Mutating a minibinder against PhoU

The target is PhoU, a phosphate-specific transport system accessory protein from Aquificota.

Target sequence: MLLLKRRLEEIRERLINMAELADRMIEQSVKAIIEHKKDYLKDIDSMERELDKMEVENETMIITTIARYQPEAKYLRILLMDLFVNRDLERIGDHAENIKEQAERIIDKPKLKEYIDLPVMTDITIGMVRDAVKSLETLDTELARDVIARDDKVDKLNEQIIRELYTYMVEDPKNIKVGIRLITVSSNLERVADIATNLAEEVIYMKEGKMLRHQEIDKD

Starting binder sequence: MSKEEFFELMKKKVEEDEDDDEDDKIQDQYYILLLESVITGKFDLDFKRKAYEKYKEKMEEKKKKKKQ

A model of the two together, with the target as the first chain:
């Protein structure tokens, strides 16, 4: 029991660290676009390899913890959720790598415009990832609901960015390729926010579903 | 230029890009479809879903090649 609880805490710390790494990859990749500087991209490939390594190590630790301790249903559900979170963080890393690949090609060309909405969208998105994983740690359904509510603003910013880029591409067809790359960046950020929203929904489902079952038993 | 003429121009420019490989062109075609959906209000969810799944499949192949 005490060793199992220490393993659960270690796994959660690893997942939080993994989320922070994925957020840094996204933040640096977008910052490269905003400031038009390749220097922000130099470490992204090594960060992706580190993230991939963390995913494999975390998966192994979770599986071996289940096999070794054969935990009761409460702790088994926590460990299975940790597997889900681990996979979703790796998916976020894939989106971050795609953003980095687009950023490289965007920076090779003259800066299209000053980016006003993209930094705002990025800050909201990385905050949603951090808070979704944090909400799982404490089963904080109020924080989880706040993550879900923020998705509406990300969705609106994505549409706004896409519509603005459309006007630039129509005005000067030389902007089409860089426009598509920026749409790709915005769309990948929206996908990251969707993943964070799904994680937050699982937190709510886990805690409130359990509370509803408890209430039904008491009524009987 | 009509919206239809513009989107055909976009598709042409993607196909003509000599620096992009076939995977890049598949990805770009997906995002042209996304833009068209946003601008025109078209919501062909089946077509969009198929394009997105094809894009995801290419990313998994790319990831496997990196590991080899």
């Amino acid at each position: 029991m005490l060793l199992l609880k220490r393993r659960l805490e270690e796994i959660r710390e690893r997942l939080i660290n993994m989320a922070e790494l994925a957020d840094r990859m996204i933040e640096q990749s977008v910052k490269a676009i905003i400031e038009h500087k390749k220097d922000y991209l130099k470490d992204i490939d090594s960060m992706e390899r580190e993230l991939d390594k963390m995913e494999v190590e975390n998966e192994t630790m979770i599986i071996t913890t289940i096999a070794r301790y054969q935990p009761e249903a409460k702790y088994l559900r926590i460990l299975l959720m940790d597997l889900f979170v681990n996979r979703d963080l790796e998916r976020i890393g894939d989106h971050a790598e795609n953003i980095k690949e687009q950023a490289e090609r965007i920076i090779d060309k003259p800066k299209l415009k000053e980016y006003i909405d993209l930094p705002v969208m990025t800050d909201i998105t990385i905050g949603m990832v951090r808070d979704a994983v944090k909400s799982l740690e404490t089963l904080d359904t109020e924080l989880a609901r706040d993550v879900i509510a923020r998705d509406d603003k990300v969705d609106k910013l994505n549409e706004q960015i896409i519509r603005e880029l459309y006007t630039y591409m129509v005005e000067d067809p030389k902007n089409i390729k860089v426009g598509i790359r920026l749409i790709t960046v915005s769309s990948n950020l929206e996908r990251v926010a969707d993943i964070a929203t799904n994680l937050a929904e699982e937190v709510i489902y886990m805690k409130e579903g359990k509370m509803l079952r408890h209430q039904e038993i008491d009524k009987d | 230029m009509s919206k239809e003429e513009f989107f055909e121009l976009m598709k042409k420019k993607v196909e003509e890009d000599e620096d992009d490989d076939e995977d890049d062109k598949i990805q770009d075609q997906y995002y042209i479809l996304l833009l068209e959906s946003v601008i025109t209000g078209k919501f062909d969810l089946d077509f969009k879903r198929k394009a997105y799944e094809k894009y995801k499949e290419k990313m998994e192949e790319k990831k496997k090649k990196k590991k080899q």

Every structure here is computed, and every verdict on binding is a prediction drawn from those models, with nothing measured.

Round 1 makes the mutation Lys13→Val in the starting binder, the first parent. Lys13, in the binder's first helix, rests against target Pro173 and Ile176. How would you characterise the impact on the bound state?

Prediction: The bound state is stabilised. Val13 keeps the contact with target Ile176 and trades Pro173 for Lys177. A compact nonpolar side chain probably suits this greasy patch, and it also removes a positive charge near target Lys177. This variant becomes the parent.

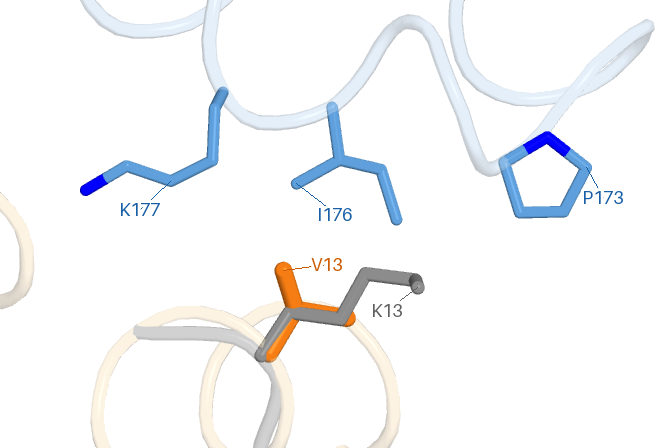
Lys13→Val, with the old side chain in gray, the new one in orange, and target Pro173, Ile176 and Lys177 in blue. These views use one predicted model apiece and draw its polar contacts as dashes; some don't hold up in repeat predictions, and the text doesn't count them.

Round 2 tries Glu53→Leu in the binder's third helix, where the glutamate has no lasting contact with the target. Does this variant enhance binding?

Prediction: No, binding is essentially unaltered. Leu53 finds no partner either, and a nonpolar side chain presumably offers little unless it has a surface to cover. The parent stays.

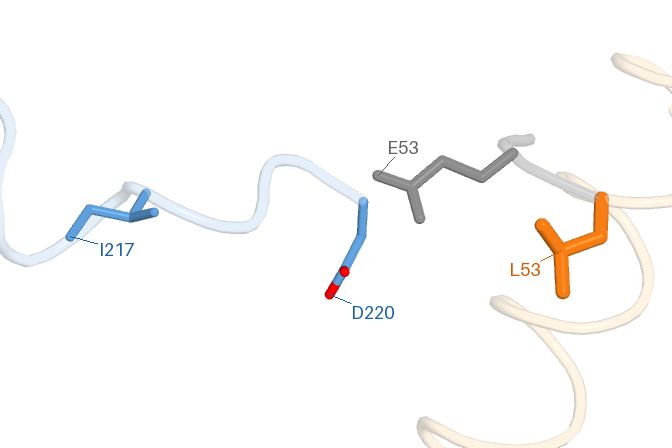
Glu53→Leu, shown with target Ile217 and Asp220.

Round 3 brings Arg49→Lys, also in the third helix. Arg49 has no regular partner on the target. Does the swap help or harm binding?

Prediction: Neither, really. Lys49 preserves the positive charge and is just as unengaged, so the parent is kept.

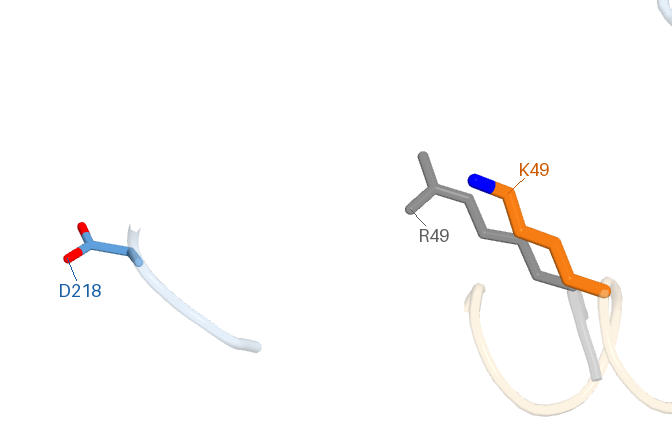
Arg49→Lys, shown with target Asp218.

Round 4 tests Leu45→Lys near the start of the third helix, where the leucine makes no consistent target contact. Does this variant bind more tightly or more loosely than the parent?

Prediction: More tightly. Lys45 forms no persistent contact of its own, although binder Gln27, in the second helix, gains a hydrogen bond to target Asn98. The effect may be indirect, since the contacts at position 45 do not explain it. The new parent carries both Val13 and Lys45.

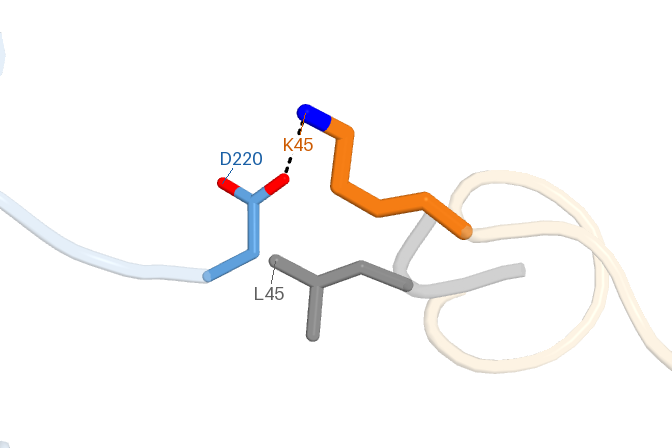
Leu45→Lys, shown with target Asp220.

Round 5 turns to Met10→Phe in the first helix. Met10 nestles among target Met169, Ile176 and Ile180. What happens to the bound state?

Prediction: It is strongly destabilised. Phe10 touches the same target residues, but the packing of the binder's second helix changes. Tyr31 moves from target Ile183 to Ile180, Ile32 loses Ile180, and Leu34 and Leu35 pick up Ile162 and Met169, respectively. A rigid ring probably cannot fit where flexible methionine does without displacing its neighbours. The parent keeps Met10.

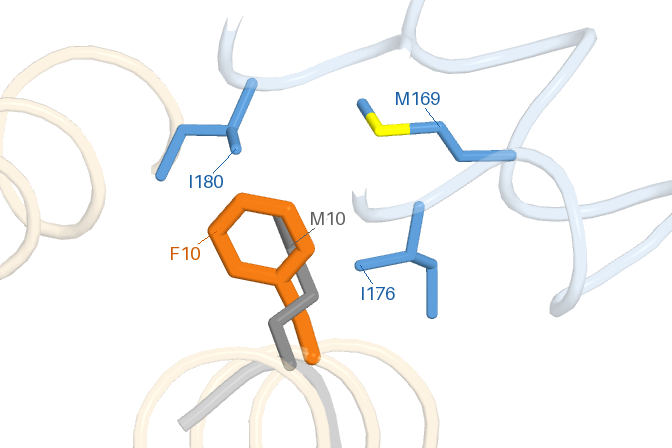
Met10→Phe, shown with target Met169, Ile176 and Ile180.

Round 6 makes Asp20→Lys in the loop between the first two helices. Asp20 forms salt bridges with target Arg105, Lys177 and Arg181. Is binding enhanced?

Prediction: No, it is reduced. Lys20 loses those bridges and sits close to the like charge of target Arg181, while binder Asp28 also loses its bridge to target Lys177. This positive cluster appears to need an acidic partner, and Asp20 is retained.

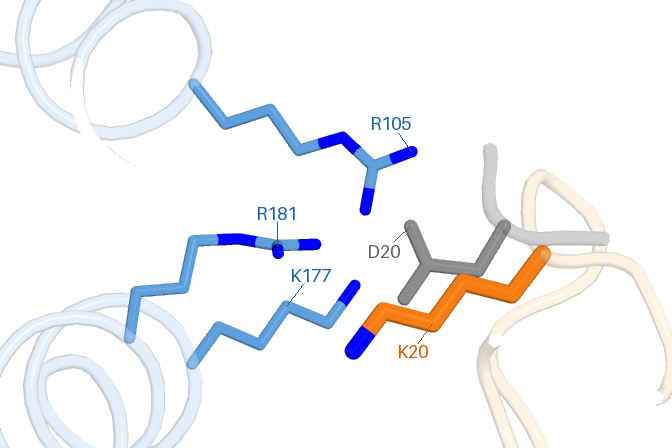
Asp20→Lys, shown with target Arg105, Lys177 and Arg181.

Round 7 tries Ser2→Thr at the binder's N-terminal end, where the serine does not engage the target. Tell me plainly, does it help or harm?

Prediction: Neither. Thr2 also stays clear of the target. Binder Glu60 is no longer close to the like-charged target Asp94, but no benefit follows, and the parent stands.

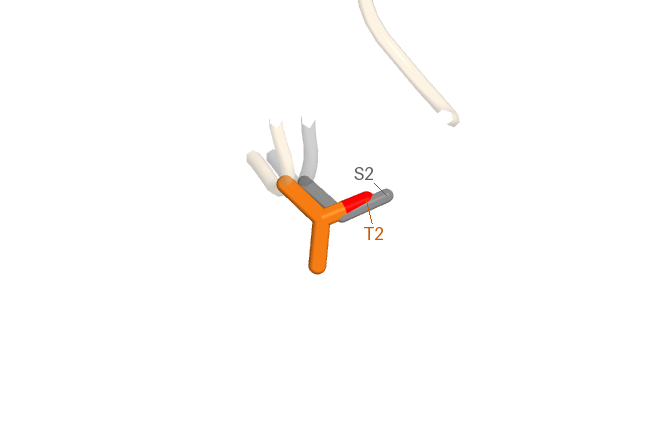
Ser2→Thr, with no target residue near enough to be drawn.

Round 8 tests Asp17→Val in the loop after the first helix. Asp17 makes a salt bridge with target Lys177. Would you expect tighter or looser binding than the parent's?

Prediction: Looser, unfortunately. Val17 lies against target Lys177 but cannot pair with its charge. Binder Val13 loses touch with that lysine, and the hydrogen bond from binder Gln27 to target Asn98 disappears. Nonpolar contact seems a poor substitute for the salt bridge here, so Asp17 stays.

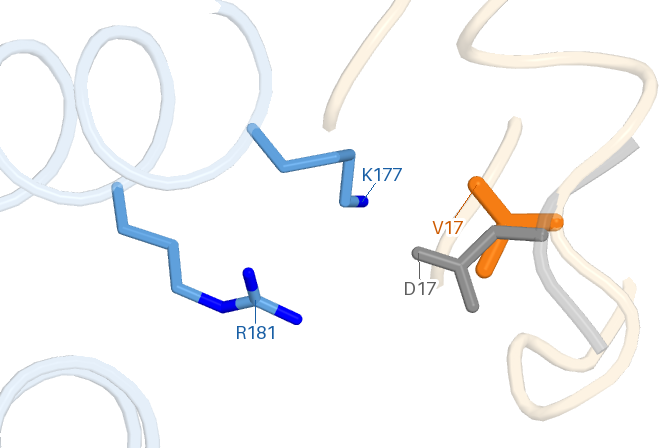
Asp17→Val, shown with target Lys177 and Arg181.

Round 9 brings Phe43→Tyr in the loop between the second and third helices. Phe43 has no sustained target contact. How does the bound state respond?

Prediction: It is about as stable as before. The added hydroxyl finds no partner on the target, and binder Glu60 again parts from target Asp94 to no evident advantage. The parent is unchanged.

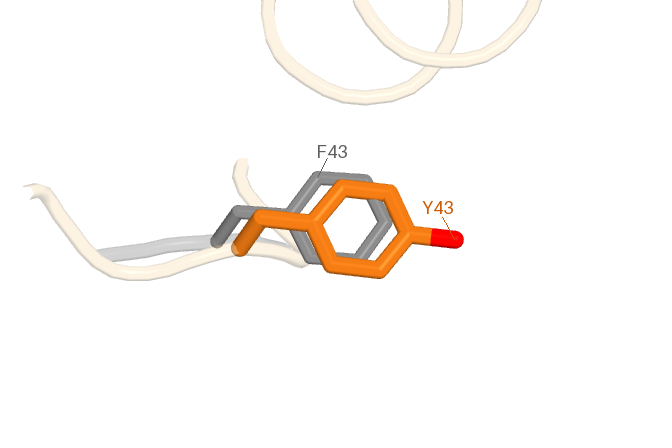
Phe43→Tyr, with no target residue within drawing range.

Round 10 makes Asp23→Glu early in the second helix, where the aspartate has no stable link to the target. Does the longer side chain enhance binding?

Prediction: No, binding is much the same. Glu23 carries the same charge and, despite its extra reach, remains unpaired with the target. The mutation is not carried forward.

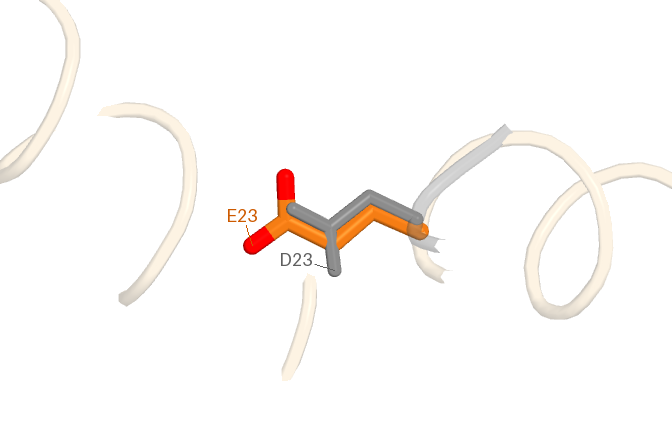
Asp23→Glu, with no target residue close enough to show.

Round 11 tries Glu60→Arg in the third helix. In the parent, Glu60 sits near target Asp94, one negative charge beside another. Does reversing the charge help or harm?

Prediction: Neither, really. The like-charge pairing goes, but Arg60 makes no lasting salt bridge in its place. The original repulsion may be weak, as it often is between side chains exposed to water. Glu60 remains.

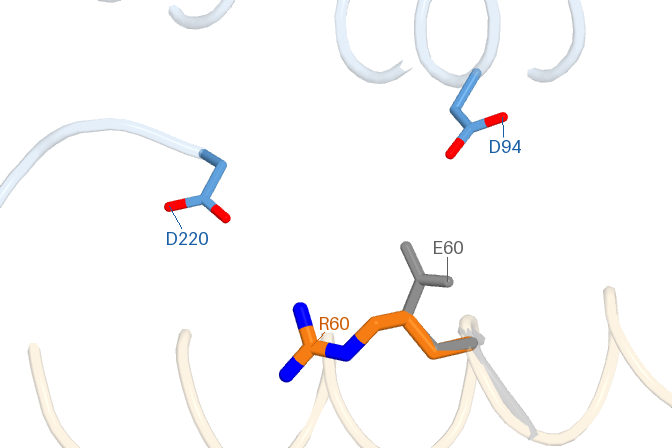
Glu60→Arg, shown with target Asp94 and Asp220.

Round 12 tests Glu60→Lys, replacing the same neighbour of target Asp94 with a different positive side chain. Is binding tighter or looser than in the parent?

Prediction: Neither; it binds about as well. Like arginine, Lys60 settles on no target residue, which suggests that an opposite charge nearby is not enough to make a useful pair. The parent holds.

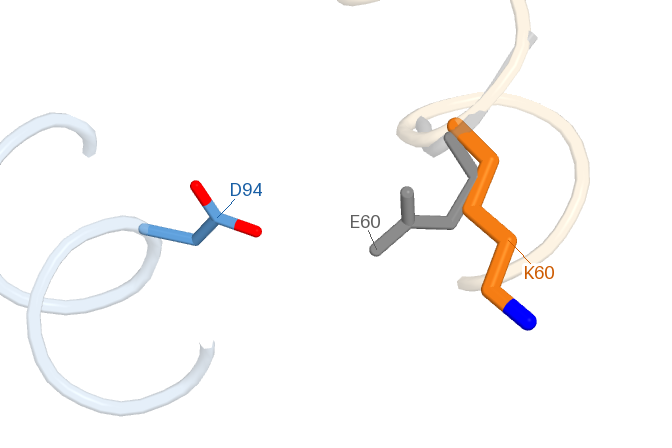
Glu60→Lys, shown with target Asp94.

Round 13 makes Lys45→Arg, revisiting the third-helix lysine from round 4, which has no fixed partner on the target. What is the impact on the bound state?

Prediction: It is effectively unaltered. Arg45 has no fixed partner either. Since both positive residues do about equally well, the earlier gain may reflect adding charge or removing leucine more than any precise fit. Lys45 is kept.

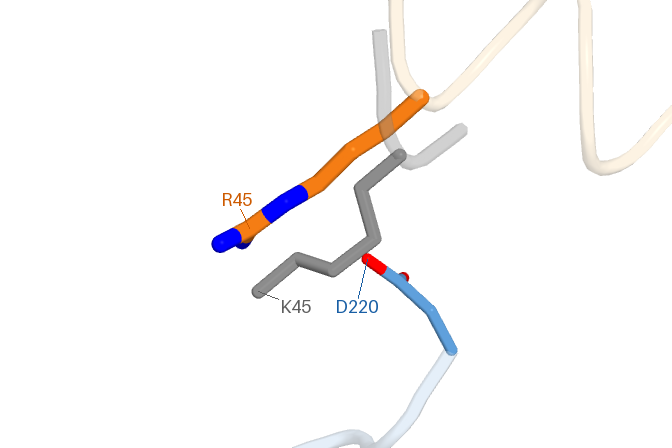
Lys45→Arg, shown with target Asp220.

Round 14 brings Leu35→Ala in the second helix. Leu35 lies against target Tyr166 and Ile183. Does this variant enhance binding?

Prediction: No, binding is about the same. Ala35 keeps target Ile183 but no longer reaches Tyr166. Binder Val38 and Ile39 gain contacts with target Glu159 and Ile162, respectively, while binder Leu9 loses Pro173 and Tyr31 loses Ile183. The interface may be resettling enough to offset the smaller side chain. The parent keeps Leu35.

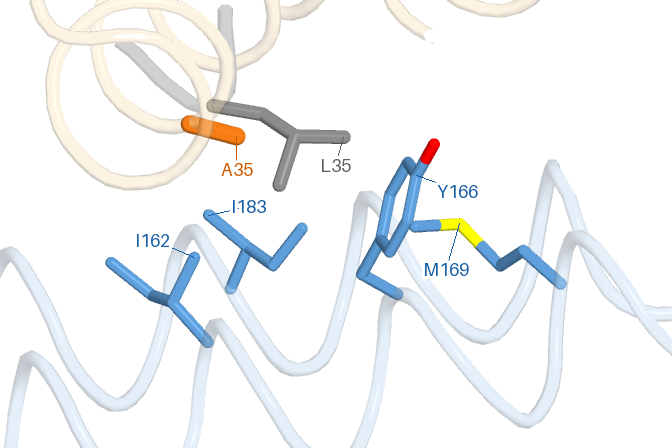
Leu35→Ala, shown with target Ile162, Tyr166, Met169 and Ile183.

Round 15 tries Val38→Tyr near the end of the second helix. Val38 touches target Ile162 and Arg163, and makes a backbone hydrogen bond to Arg163. Does the mutation help or harm?

Prediction: It harms. Tyr38 keeps the Ile162 contact and the backbone bond, and adds a hydrogen bond to target Asn158. However, it no longer packs against Arg163, and binder Lys67 loses a salt bridge to target Asp52. The large ring probably fits less snugly than valine, which stays.

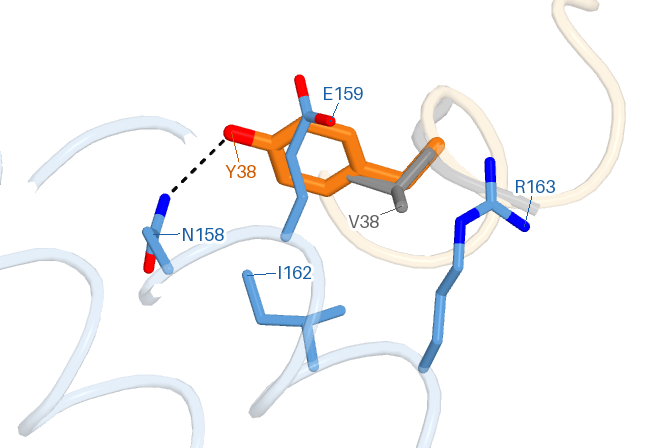
Val38→Tyr, shown with target Asn158, Glu159, Ile162 and Arg163.

Round 16 tests Glu60→Asp, shortening the third-helix side chain that lies near target Asp94 while keeping its charge. Does the variant bind more tightly or more loosely?

Prediction: Neither; it is on a par with the parent. Asp60 avoids the close approach to target Asp94 and makes no regular contact. With glutamate, aspartate, lysine and arginine all faring alike, charge seems to matter little here. The parent is retained.

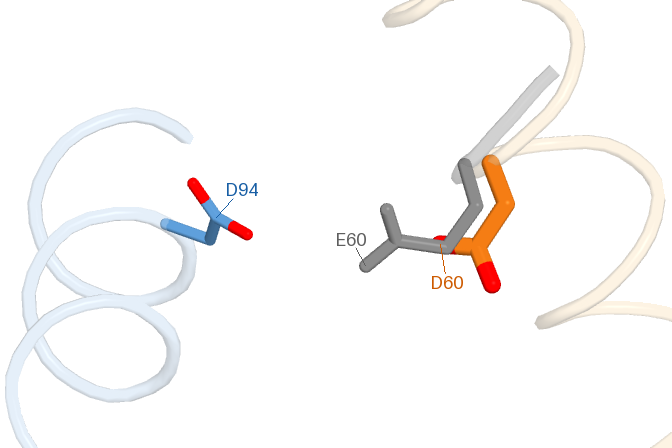
Glu60→Asp, shown with target Asp94.

Round 17 makes Lys3→Gln at the start of the first helix, where the lysine only grazes target Tyr166. How is the bound state affected?

Prediction: It is largely unaltered. Gln3 brushes the tyrosine just as lightly. Binder Glu60 moves away from target Asp94 and binder Lys67 loses its bridge to target Asp52, so that bridge may be dispensable. The parent stays.

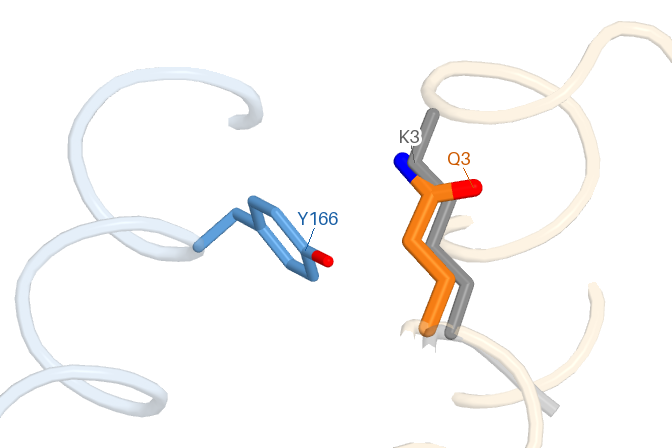
Lys3→Gln, shown with target Tyr166.

Round 18 tries Asp28→Pro within the second helix. Asp28 forms a salt bridge with target Lys177 and leans on Ile180. Does this variant enhance binding?

Prediction: No, it reduces binding sharply. Pro28 holds neither contact, and the binder shifts on the target. Binder Phe7, Met10 and Asp20 lose target Tyr166, Met169 and Lys177, respectively, while Leu34 gains Ile162 and Val38 gains Glu159. Proline removes the charge and lacks the backbone NH that a helix relies on, so lost pairing and helix distortion may both contribute. Asp28 is kept.

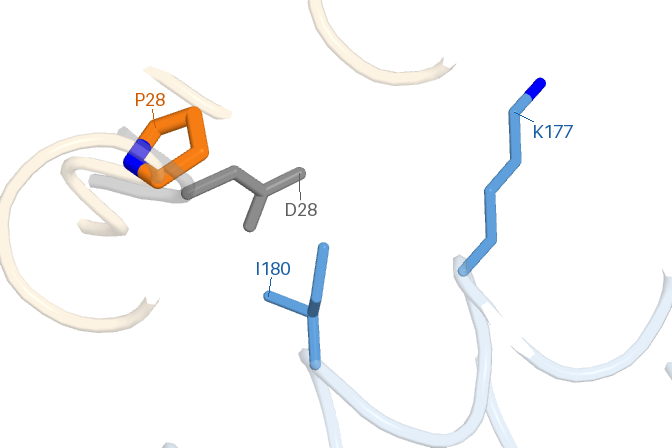
Asp28→Pro, shown with target Lys177 and Ile180.

The best design overall is the parent established in round 4, Lys13→Val + Leu45→Lys. It is predicted to bind far better than the starting binder, and its interface is modelled with confidence.

Final binder sequence: MSKEEFFELMKKVVEEDEDDDEDDKIQDQYYILLLESVITGKFDKDFKRKAYEKYKEKMEEKKKKKKQ

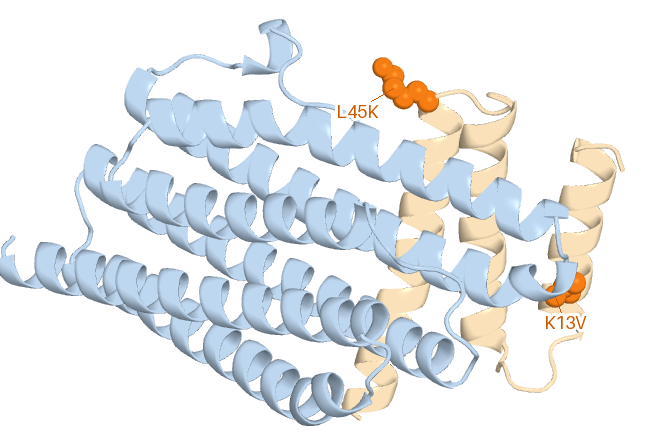
The whole final complex, with the target in pale blue, the binder in pale orange, and the side chains of Val13 and Lys45 as orange spheres.

What does this target want from a binder? The predictions favor closely fitted nonpolar side chains over target Ile162, Tyr166, Met169, Pro173, Ile176, Ile180 and Ile183. Binder Phe6, Phe7, Leu9, Met10 and Val13 cover this surface from the first helix, and Tyr31, Ile32, Leu35, Val38 and Ile39 from the second. Among the positions tested, flexible methionine is favored at 10 and compact valine at 13 and 38, while 35 tolerates alanine.

The predictions also favor acidic residues facing target Arg105, Lys177 and Arg181, supplied by binder Asp17, Asp20 and Asp28, with the untested Asp24 alongside. Further polar contacts appear in the model but are not tested directly: binder Gln27, Tyr30 and Tyr31 hydrogen-bond to target Asn98, Arg191 and Asn188, and binder Lys63, Lys66 and Lys67 meet target Glu90, Asp94, Glu101 and Asp52. At binder position 45, lysine is favored over leucine and arginine does as well, for reasons the contacts leave open.

The changes to avoid, by these predictions, are aromatic rings at binder positions 10 and 38, loss or reversal of the negative charge at 17 and 20, and proline at 28. The substitutions tried at 2, 3, 23, 43, 49, 53 and 60, where the binder has little or no hold on the target, leave predicted binding about where it is.